Mutating a nanobody against an ArsR/SmtB transcription factor

A strand tyrosine is the landmark of this site on an ArsR/SmtB family transcription factor from Ktedonobacter. Beside it runs a serine-rich loop bearing a second tyrosine, with charged side chains nearby.

Target sequence: VPSAYVWPRLHIIFEEDMLVALVYSIQQFQEEGSAPVPPERLLKLLRAAGDMTRLQILQLLSQRPRSTREIAGILNLTEAGISKHLKLLQDAGFVCPERSSYYVLYQSQREPLAEITRGLERLF

Starting nanobody: QVQLVESGGGLVQAGGSLRLSCAASGFTSDDYVTWWYRQAPGKEREWVAAIAYPDGGTWYADSVKGRFTISRDNAKNTVYLQMNSLKPEDTAVYYCNVDETLGGGGTEDYWGQGTQVTVSA

Predicted starting complex, target first:
């Protein structure tokens, strides 16, 4: 494309203008690929994760998939109690059960953590 | 006693494939889960894939879904990890592990010595 130069910085800026146009394109693409988290969604995520037991569950699931019985045993809590916590986490999207004929293992999901990070960073 | 022997590691170029094996013996449980883990230098060990015996249910880490396939040959008591489209970041020592605790028992961790996988750019 034709260059419009008036001085070395403008010439560099024209080369950087081509790079700046590319950078603008990349920045716009990155911003569009990083959708804003609605306030209600952010609150739902924070409420689901804002419990000591549920944080402990997420920490255990970050290591590998685990069953309700396994989590209950490690945390020395009842299976029924862990199941209630897992349902809250699942409803918010933090965990997903993976089924087998003999086993149901819960696996953690990374997207809600990214959503929280984006949502909080945009508030500040 | 439970014994696990990994094999099949090696050096391969990016985009290539390797098939790891985990031969197991000595189990008394009728159901258990076999895991593949890996540990790259300077990083924590991470799980890769798992397969349940006897029903064959499978689980994969997000980083390997679509590229790795775990399978089991019941006649040979051997679990395989087929690794396709390998990337340099897959370079690690790969370990198999058998977890008999999912059936409600205590925690029993059996580990092999590992097999090195190196993926060159």
């Amino acid at each position: 494309v034709p260059s419009a130069y008036v001085w070395p910085r403008l010439h560099i800026i024209f080369e950087e203008d081509m790079l700046v146009a590319l950078v603008y394109s990349i920045q716009q693409f990155q911003e569009e690929g990083s959708a804003p988290v609605p306030p209600e969604r952010l609150l739902k995520l924070l409420r689901a994760a804002g419990d000591m037991t549920r944080l402990q569950i997420l920490q255990l699931l970050s290591q590998r998939p685990r069953s309700t019985r396994e989590i209950a045993g490690i945390l020395n809590l009842t299976e029924a109690g862990i199941s209630k916590h897992l349902k809250l986490l699942q409803d918010a999207g933090f965990v997903c059960p993976e089924r087998s004929s003999y086993y149901v293992l819960y696996q953690s999901q990374r997207e809600p953590l990214a959503e929280i990070t984006r949502g909080l960073e945009r508030l500040f | 006693q439970v014994q696990l022997v990994e094999s099949g590691g090696g050096l391969v170029q990016a985009g290539g494939s390797l098939r790891l094996s985990c031969a197991a013996s000595g189990f008394t449980s009728d159901d258990y889960v076999t895991w593949w883990y890996r540990q790259a230098p300077g990083k924590e060990r991470e799980w890769v894939a798992a397969i349940a015996y006897p029903d064959g249910g499978t689980w994969y880490a997000d980083s390997v879904k679509g590229r790795f396939t775990i399978s089991r040959d019941n006649a040979k008591n051997t679990v395989y990890l087929q690794m396709n489209s390998l990337k340099p970041e897959d370079t690690a020592v790969y370990y198999c592990n058998v977890d008999e605790t999912l059936g409600g028992g205590g925690t029993e961790d059996y580990w092999g010595q590992g097999t090195q996988v190196t993926v060159s750019a």

The landmark is target Tyr103, which all three of the binder's CDR loops initially touch. Numbering is sequential along each chain and follows no antibody scheme. All structures and binding changes here are computed rather than measured. Each step mutates the working design, the best one so far.

Step 1. The mutations p.Asp55Ile and p.Trp59Ile both fall in CDR2. Binder Asp55 hydrogen-bonds to the target's Ser100–Tyr102 loop, while Trp59 bonds to the backbone of target Glu98 and covers Tyr103 and Leu105. With this pair, the predicted interaction is severely undermined. No reliable pose emerges. Isoleucine's side chain cannot make those bonds, though either change could be responsible.

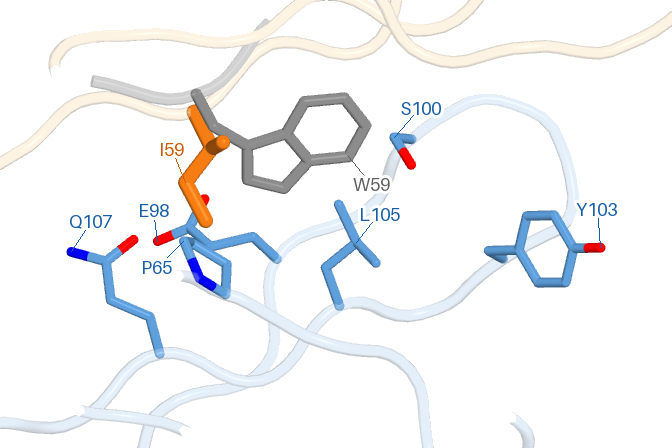
The p.Trp59Ile site, old side chain gray and new orange, with target residues including Glu98, Tyr103 and Leu105 in blue. Each close-up shows one of several predicted models, with close polar atoms joined by dashes; only those that persist from model to model count as bonds in the text.

Step 2. Next come p.Trp35Asp in CDR1 and p.Leu102Trp in CDR3. Binder Trp35 rests on target Arg64, Pro65 and Leu105, and binder Leu102 on target Tyr103 and Leu105. Grafting both onto the working design greatly loosens its predicted grip. The complex cannot be placed confidently, and lost aromatic packing, crowding or both may be to blame.

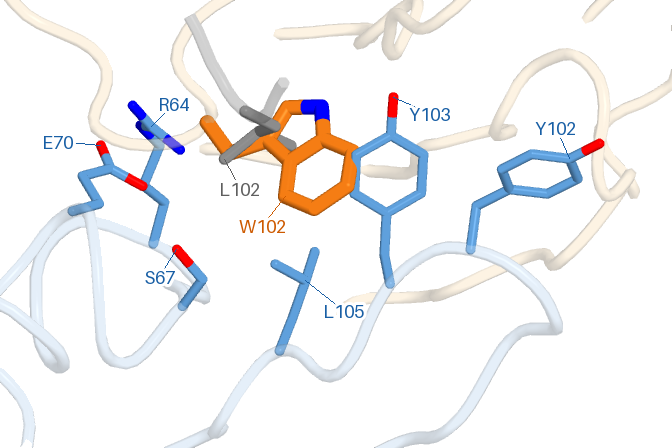
The p.Leu102Trp site, laid onto the earlier pose, near target Tyr103 and Leu105.

Step 3. In CDR2, p.Gly57Tyr replaces a glycine that grazes target Ser100. Against the target, this makes for a worse predicted binder. The pose is uncertain, but a ring may not fit so near the target loop.

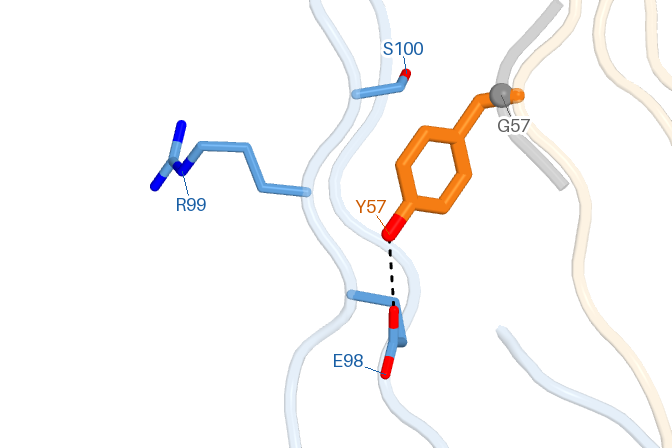
The p.Gly57Tyr site beside target Glu98, Arg99 and Ser100.

Step 4. Alone, p.Trp59Asn removes the binder's indole from target Glu98, Tyr103 and Leu105. It seems to hurt predicted binding badly, so the starting design stays. No dependable pose results; a small amide probably cannot both cover this surface and reach the Glu98 backbone.

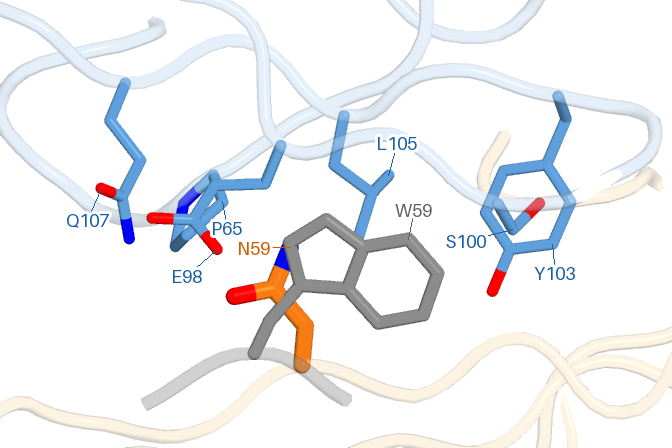
The p.Trp59Asn site with target Glu98, Tyr103 and Leu105.

Step 5. The mutation p.Pro54Ile changes a CDR2 proline lying against target Tyr102. Compared with the working design, its predicted binding is far better, and it is carried forward. Ile54 reaches both target Tyr102 and Tyr103, and binder Lys65 gains a salt bridge to target Glu98. Binder Tyr32 and Val33 leave Tyr103, and Asp55 stops packing against target Ser101. Broader hydrophobic contact, or a backbone freed from proline, may outweigh those losses.

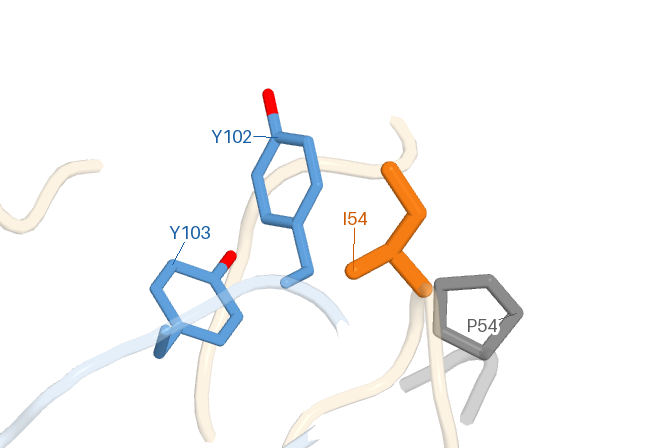
The p.Pro54Ile site with target Tyr102 and Tyr103.

Step 6. Now p.Ile54Val shortens the side chain touching those tyrosines. The modelled interaction is essentially undisturbed, and Ile54 stays. Valine still meets both rings, suggesting the extra carbon is dispensable, while binder Asp55 trades a hydrogen bond to target Ser101 for packing.

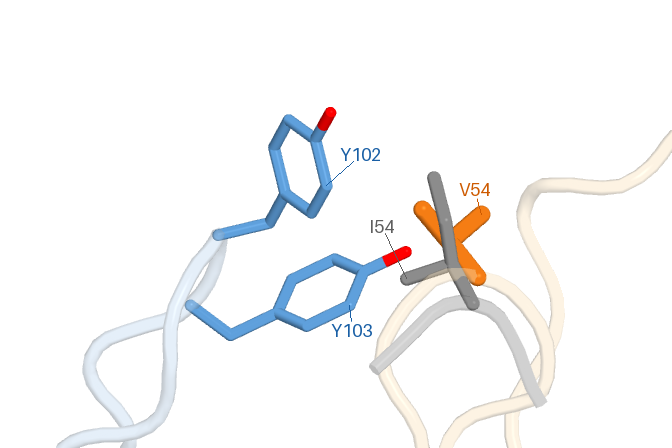
The p.Ile54Val site with target Tyr102 and Tyr103.

Step 7. In CDR3, p.Gly103Ser alters a glycine that skims target Arg69 and Glu70. Grafting it on leaves the predicted grip about the same, and it is not kept. Serine only brushes Arg69, apparently adding little.

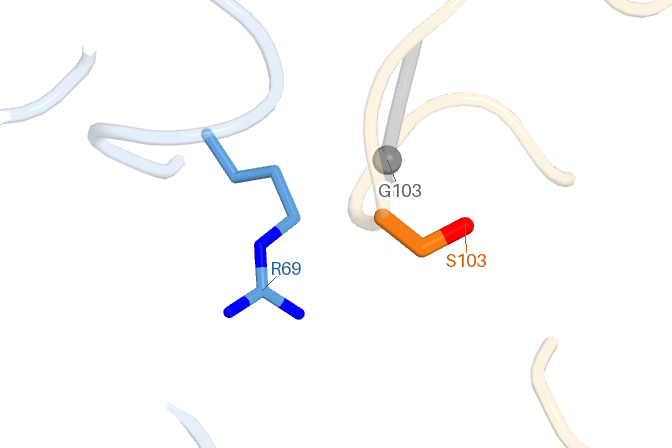
The p.Gly103Ser site near target Arg69.

Step 8. Here p.Trp59Met accompanies p.Gly103Asp. The tryptophan lies across target Glu98, Ser100, Tyr103 and Leu105, and the glycine just reaches target Arg69 and Glu70. The pair makes for a far worse predicted binder. There is no trustworthy pose. Given step 4, losing the indole is the likelier cause, although the aspartate is not tested alone.

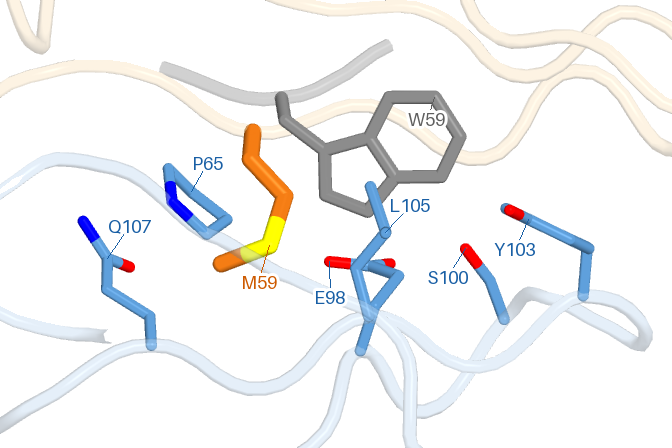
The p.Trp59Met site with target Glu98, Ser100, Tyr103 and Leu105.

Step 9. The mutation p.Asp55Glu lengthens the binder acid that bonds to target Ser100 and Ser101 and to the backbone of Ser101 and Tyr102. It seems to hurt predicted binding severely and is dropped. The pose becomes uncertain. Since the charge is unchanged, the loop probably needs the carboxylate at precisely aspartate's reach.

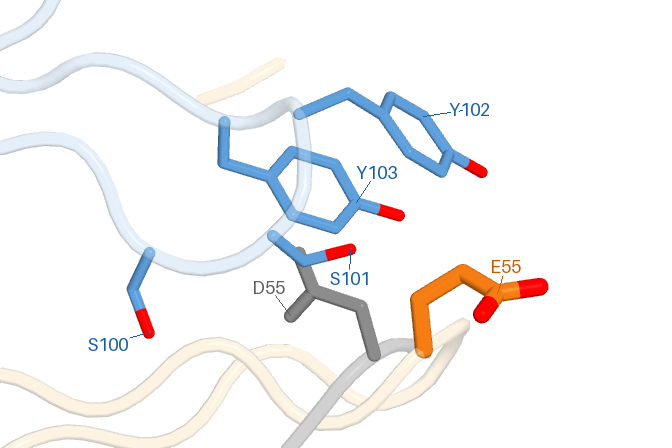
The p.Asp55Glu site with target Ser100, Ser101 and Tyr102.

Step 10. In CDR3, p.Gly105Ile replaces a glycine with no steady target contact. Its computed binding is judged about equivalent, so glycine stays. Isoleucine settles against target Gly73, a contact perhaps too peripheral to matter.

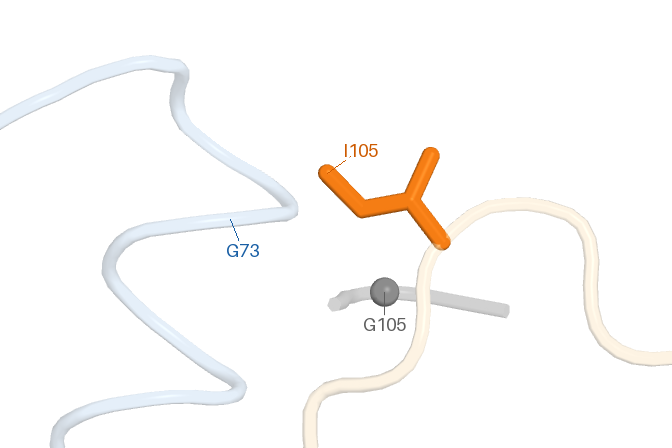
The p.Gly105Ile site near target Gly73, with the old binder laid onto the new pose.

Step 11. Together, p.Val33Leu in CDR1 and p.Thr101Tyr in CDR3 enlarge residues that currently lack steady target contact. Due to this pair, the predicted interaction is reinforced, and both join the working design. Leu33 meets target Tyr103 and Tyr101 lies against target Arg69, while binder Ile54 and Leu102 release Tyr103. The longer side chains plausibly close gaps, but neither can be credited alone.

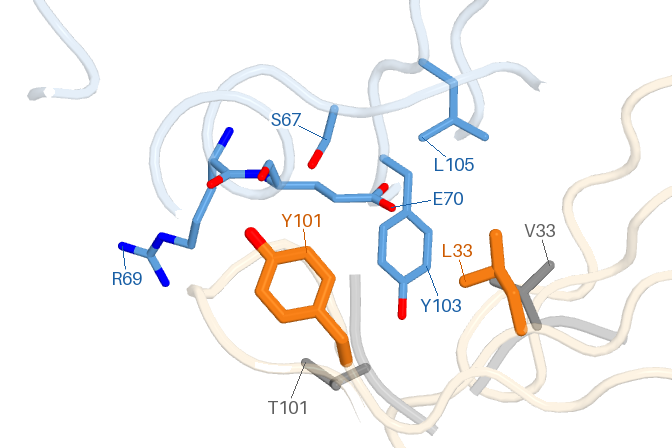
The p.Thr101Tyr and p.Val33Leu sites with target Arg69, Tyr103 and Leu105.

Step 12. Next, p.Leu33Phe replaces the leucine on target Tyr103, and p.Gly103Ser a glycine now clear of the target. Adding them leaves the predicted grip roughly unchanged, and neither is kept. Phenylalanine touches target Leu105 as well as Tyr103, while serine finds no partner. Leucine may already supply the useful packing.

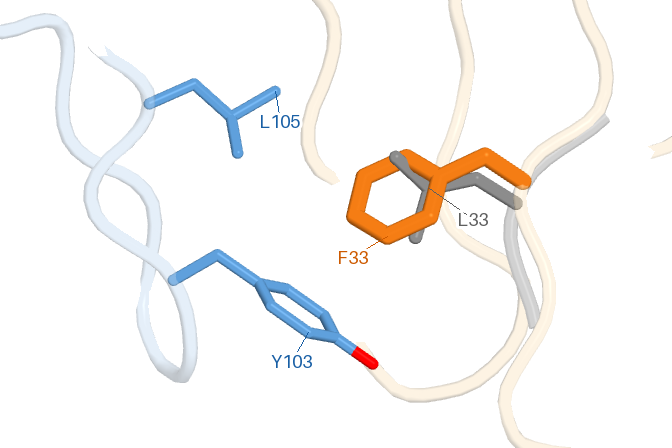
The p.Leu33Phe site with target Tyr103 and Leu105.

Step 13. With p.Gly57Gln, the glycine grazing target Ser100 changes again. This makes for a far worse predicted binder and is discarded. Glutamine presses on Ser100, binder Asp55 loses its hold on target Tyr102, and Trp59 loses its bond to the target's Glu98 backbone. New contacts from binder Trp35 to target Leu105 and binder Tyr37 to target Arg64 do not compensate. Alongside step 3, this suggests that bulk here displaces CDR2.

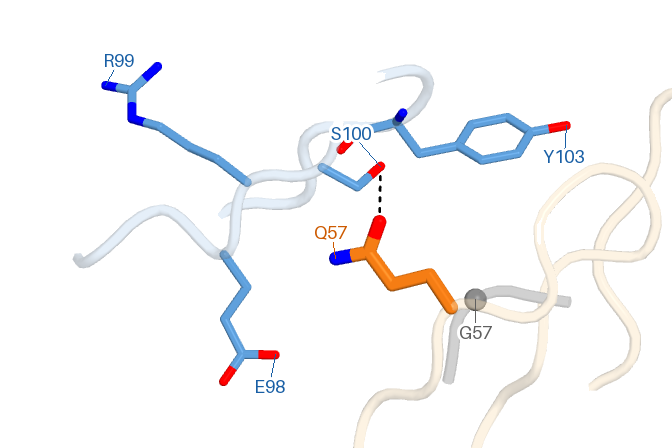
The p.Gly57Gln site with target Glu98, Ser100 and Tyr103.

Step 14. The pair p.Trp35Gln and p.Ile54Met changes the tryptophan on target Arg64 and Pro65 and the isoleucine on target Tyr102. It seems to hurt predicted binding and is set aside. Methionine reaches both target tyrosines, but glutamine scarcely meets Arg64. Among other shifts, binder Leu33 leaves target Tyr103 and binder Trp47 leaves target Gln107. Lost tryptophan packing would fit step 2, though neither step isolates it.

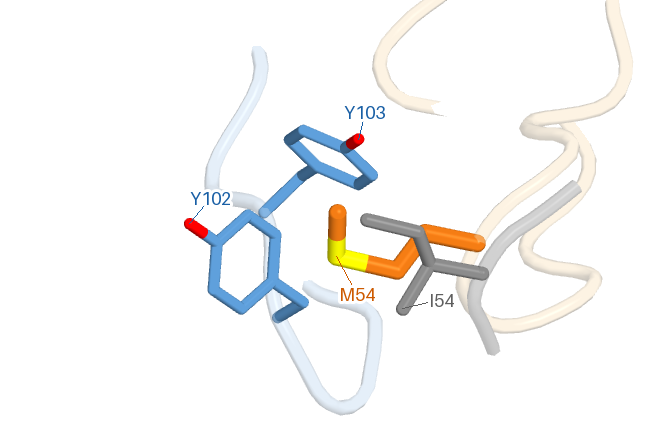
The p.Ile54Met site with target Tyr102 and Tyr103.

Step 15. The mutation p.Gly103Arg puts a charge at a CDR3 position without steady contact. Its predicted binding is judged about equivalent, and glycine remains. Arginine finds no partner either and probably faces solvent; binder Asp55 again swaps a bond to target Ser101 for packing.

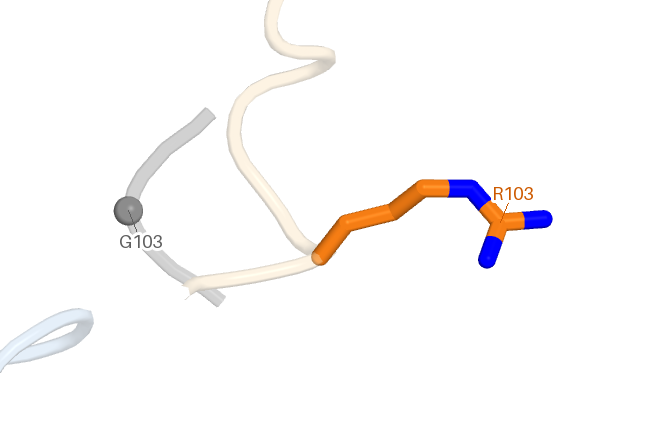
The p.Gly103Arg site, with the old binder laid onto the new pose and no target residue close enough to draw.

Step 16. In CDR3, p.Asn97Tyr changes a residue with no steady contact, and p.Gly105Asp one that now skims target Gly73 and Ile74. The predicted interaction is largely undisturbed, and neither is retained. Tyrosine only grazes target Arg64 and aspartate makes no lasting contact, so both appear marginal.

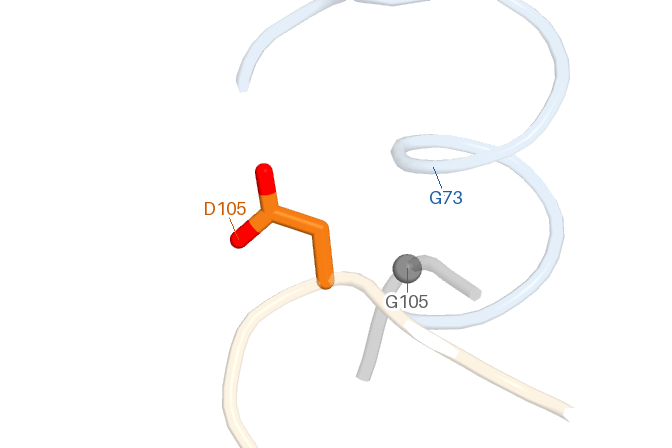
The p.Gly105Asp site near target Gly73.

Step 17. The mutations p.Asp99Thr and p.Gly104Asp move a negative charge along CDR3. Binder Asp99 forms a salt bridge with target Arg64 but sits near the like charge of target Glu70; binder Gly104 brushes target Gly73. Grafting both on improves the predicted grip, and they are kept. Thr99 only grazes Arg64, as Asp104 does Gly73. Binder Thr107 now rests on Glu70, and the Lys65 bridge to target Glu98 is lost. Relieved repulsion may outweigh the lost bridges, but the two mutations are not tested separately.

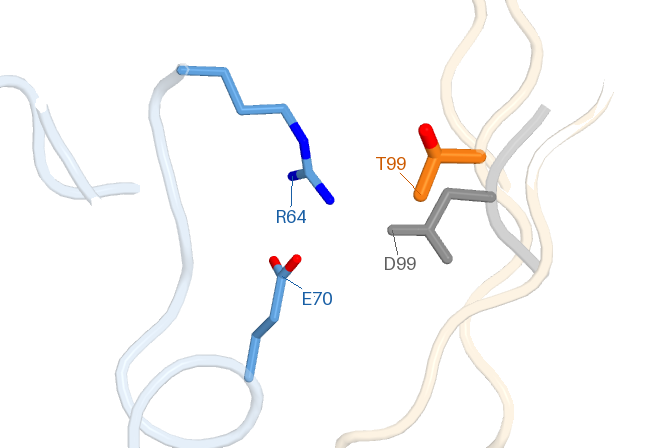
The p.Asp99Thr site with target Arg64 and Glu70.

The best design carries p.Val33Leu, p.Pro54Ile, p.Asp99Thr, p.Thr101Tyr and p.Gly104Asp. Its interface is confidently modelled, and it is predicted to bind far better than the start.

Final sequence: QVQLVESGGGLVQAGGSLRLSCAASGFTSDDYLTWWYRQAPGKEREWVAAIAYIDGGTWYADSVKGRFTISRDNAKNTVYLQMNSLKPEDTAVYYCNVTEYLGDGGTEDYWGQGTQVTVSA

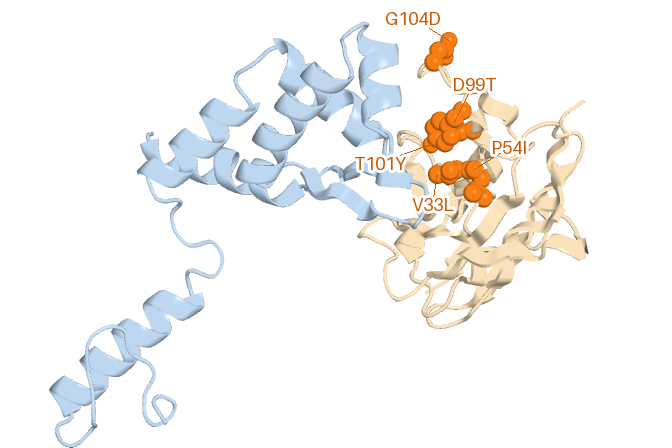
The final complex, target pale blue and binder pale orange, with side chains that differ from the start as orange spheres.

The predictions favor a binder anchored by CDR2: Trp59 across target Glu98, Tyr103 and Leu105, Asp55 bonded to the serine loop, and glycine at 57. Binder position 54 suits isoleucine or valine against target Tyr102, and position 33 leucine or phenylalanine against target Tyr103. Binder Tyr101 also ends up on Tyr103, alongside Asp31 and Ala52, while binder Trp35 and Trp47 cover target Arg64 and Pro65.

On the binder, the predictions disfavor replacing Trp59, lengthening Asp55, adding bulk at 57 and, less certainly, making position 35 polar. A neutral residue at 99 may suit the neighborhood of target Glu70 better than an acid, while the substitutions tried at binder positions 103 and 105 offer no predicted gain.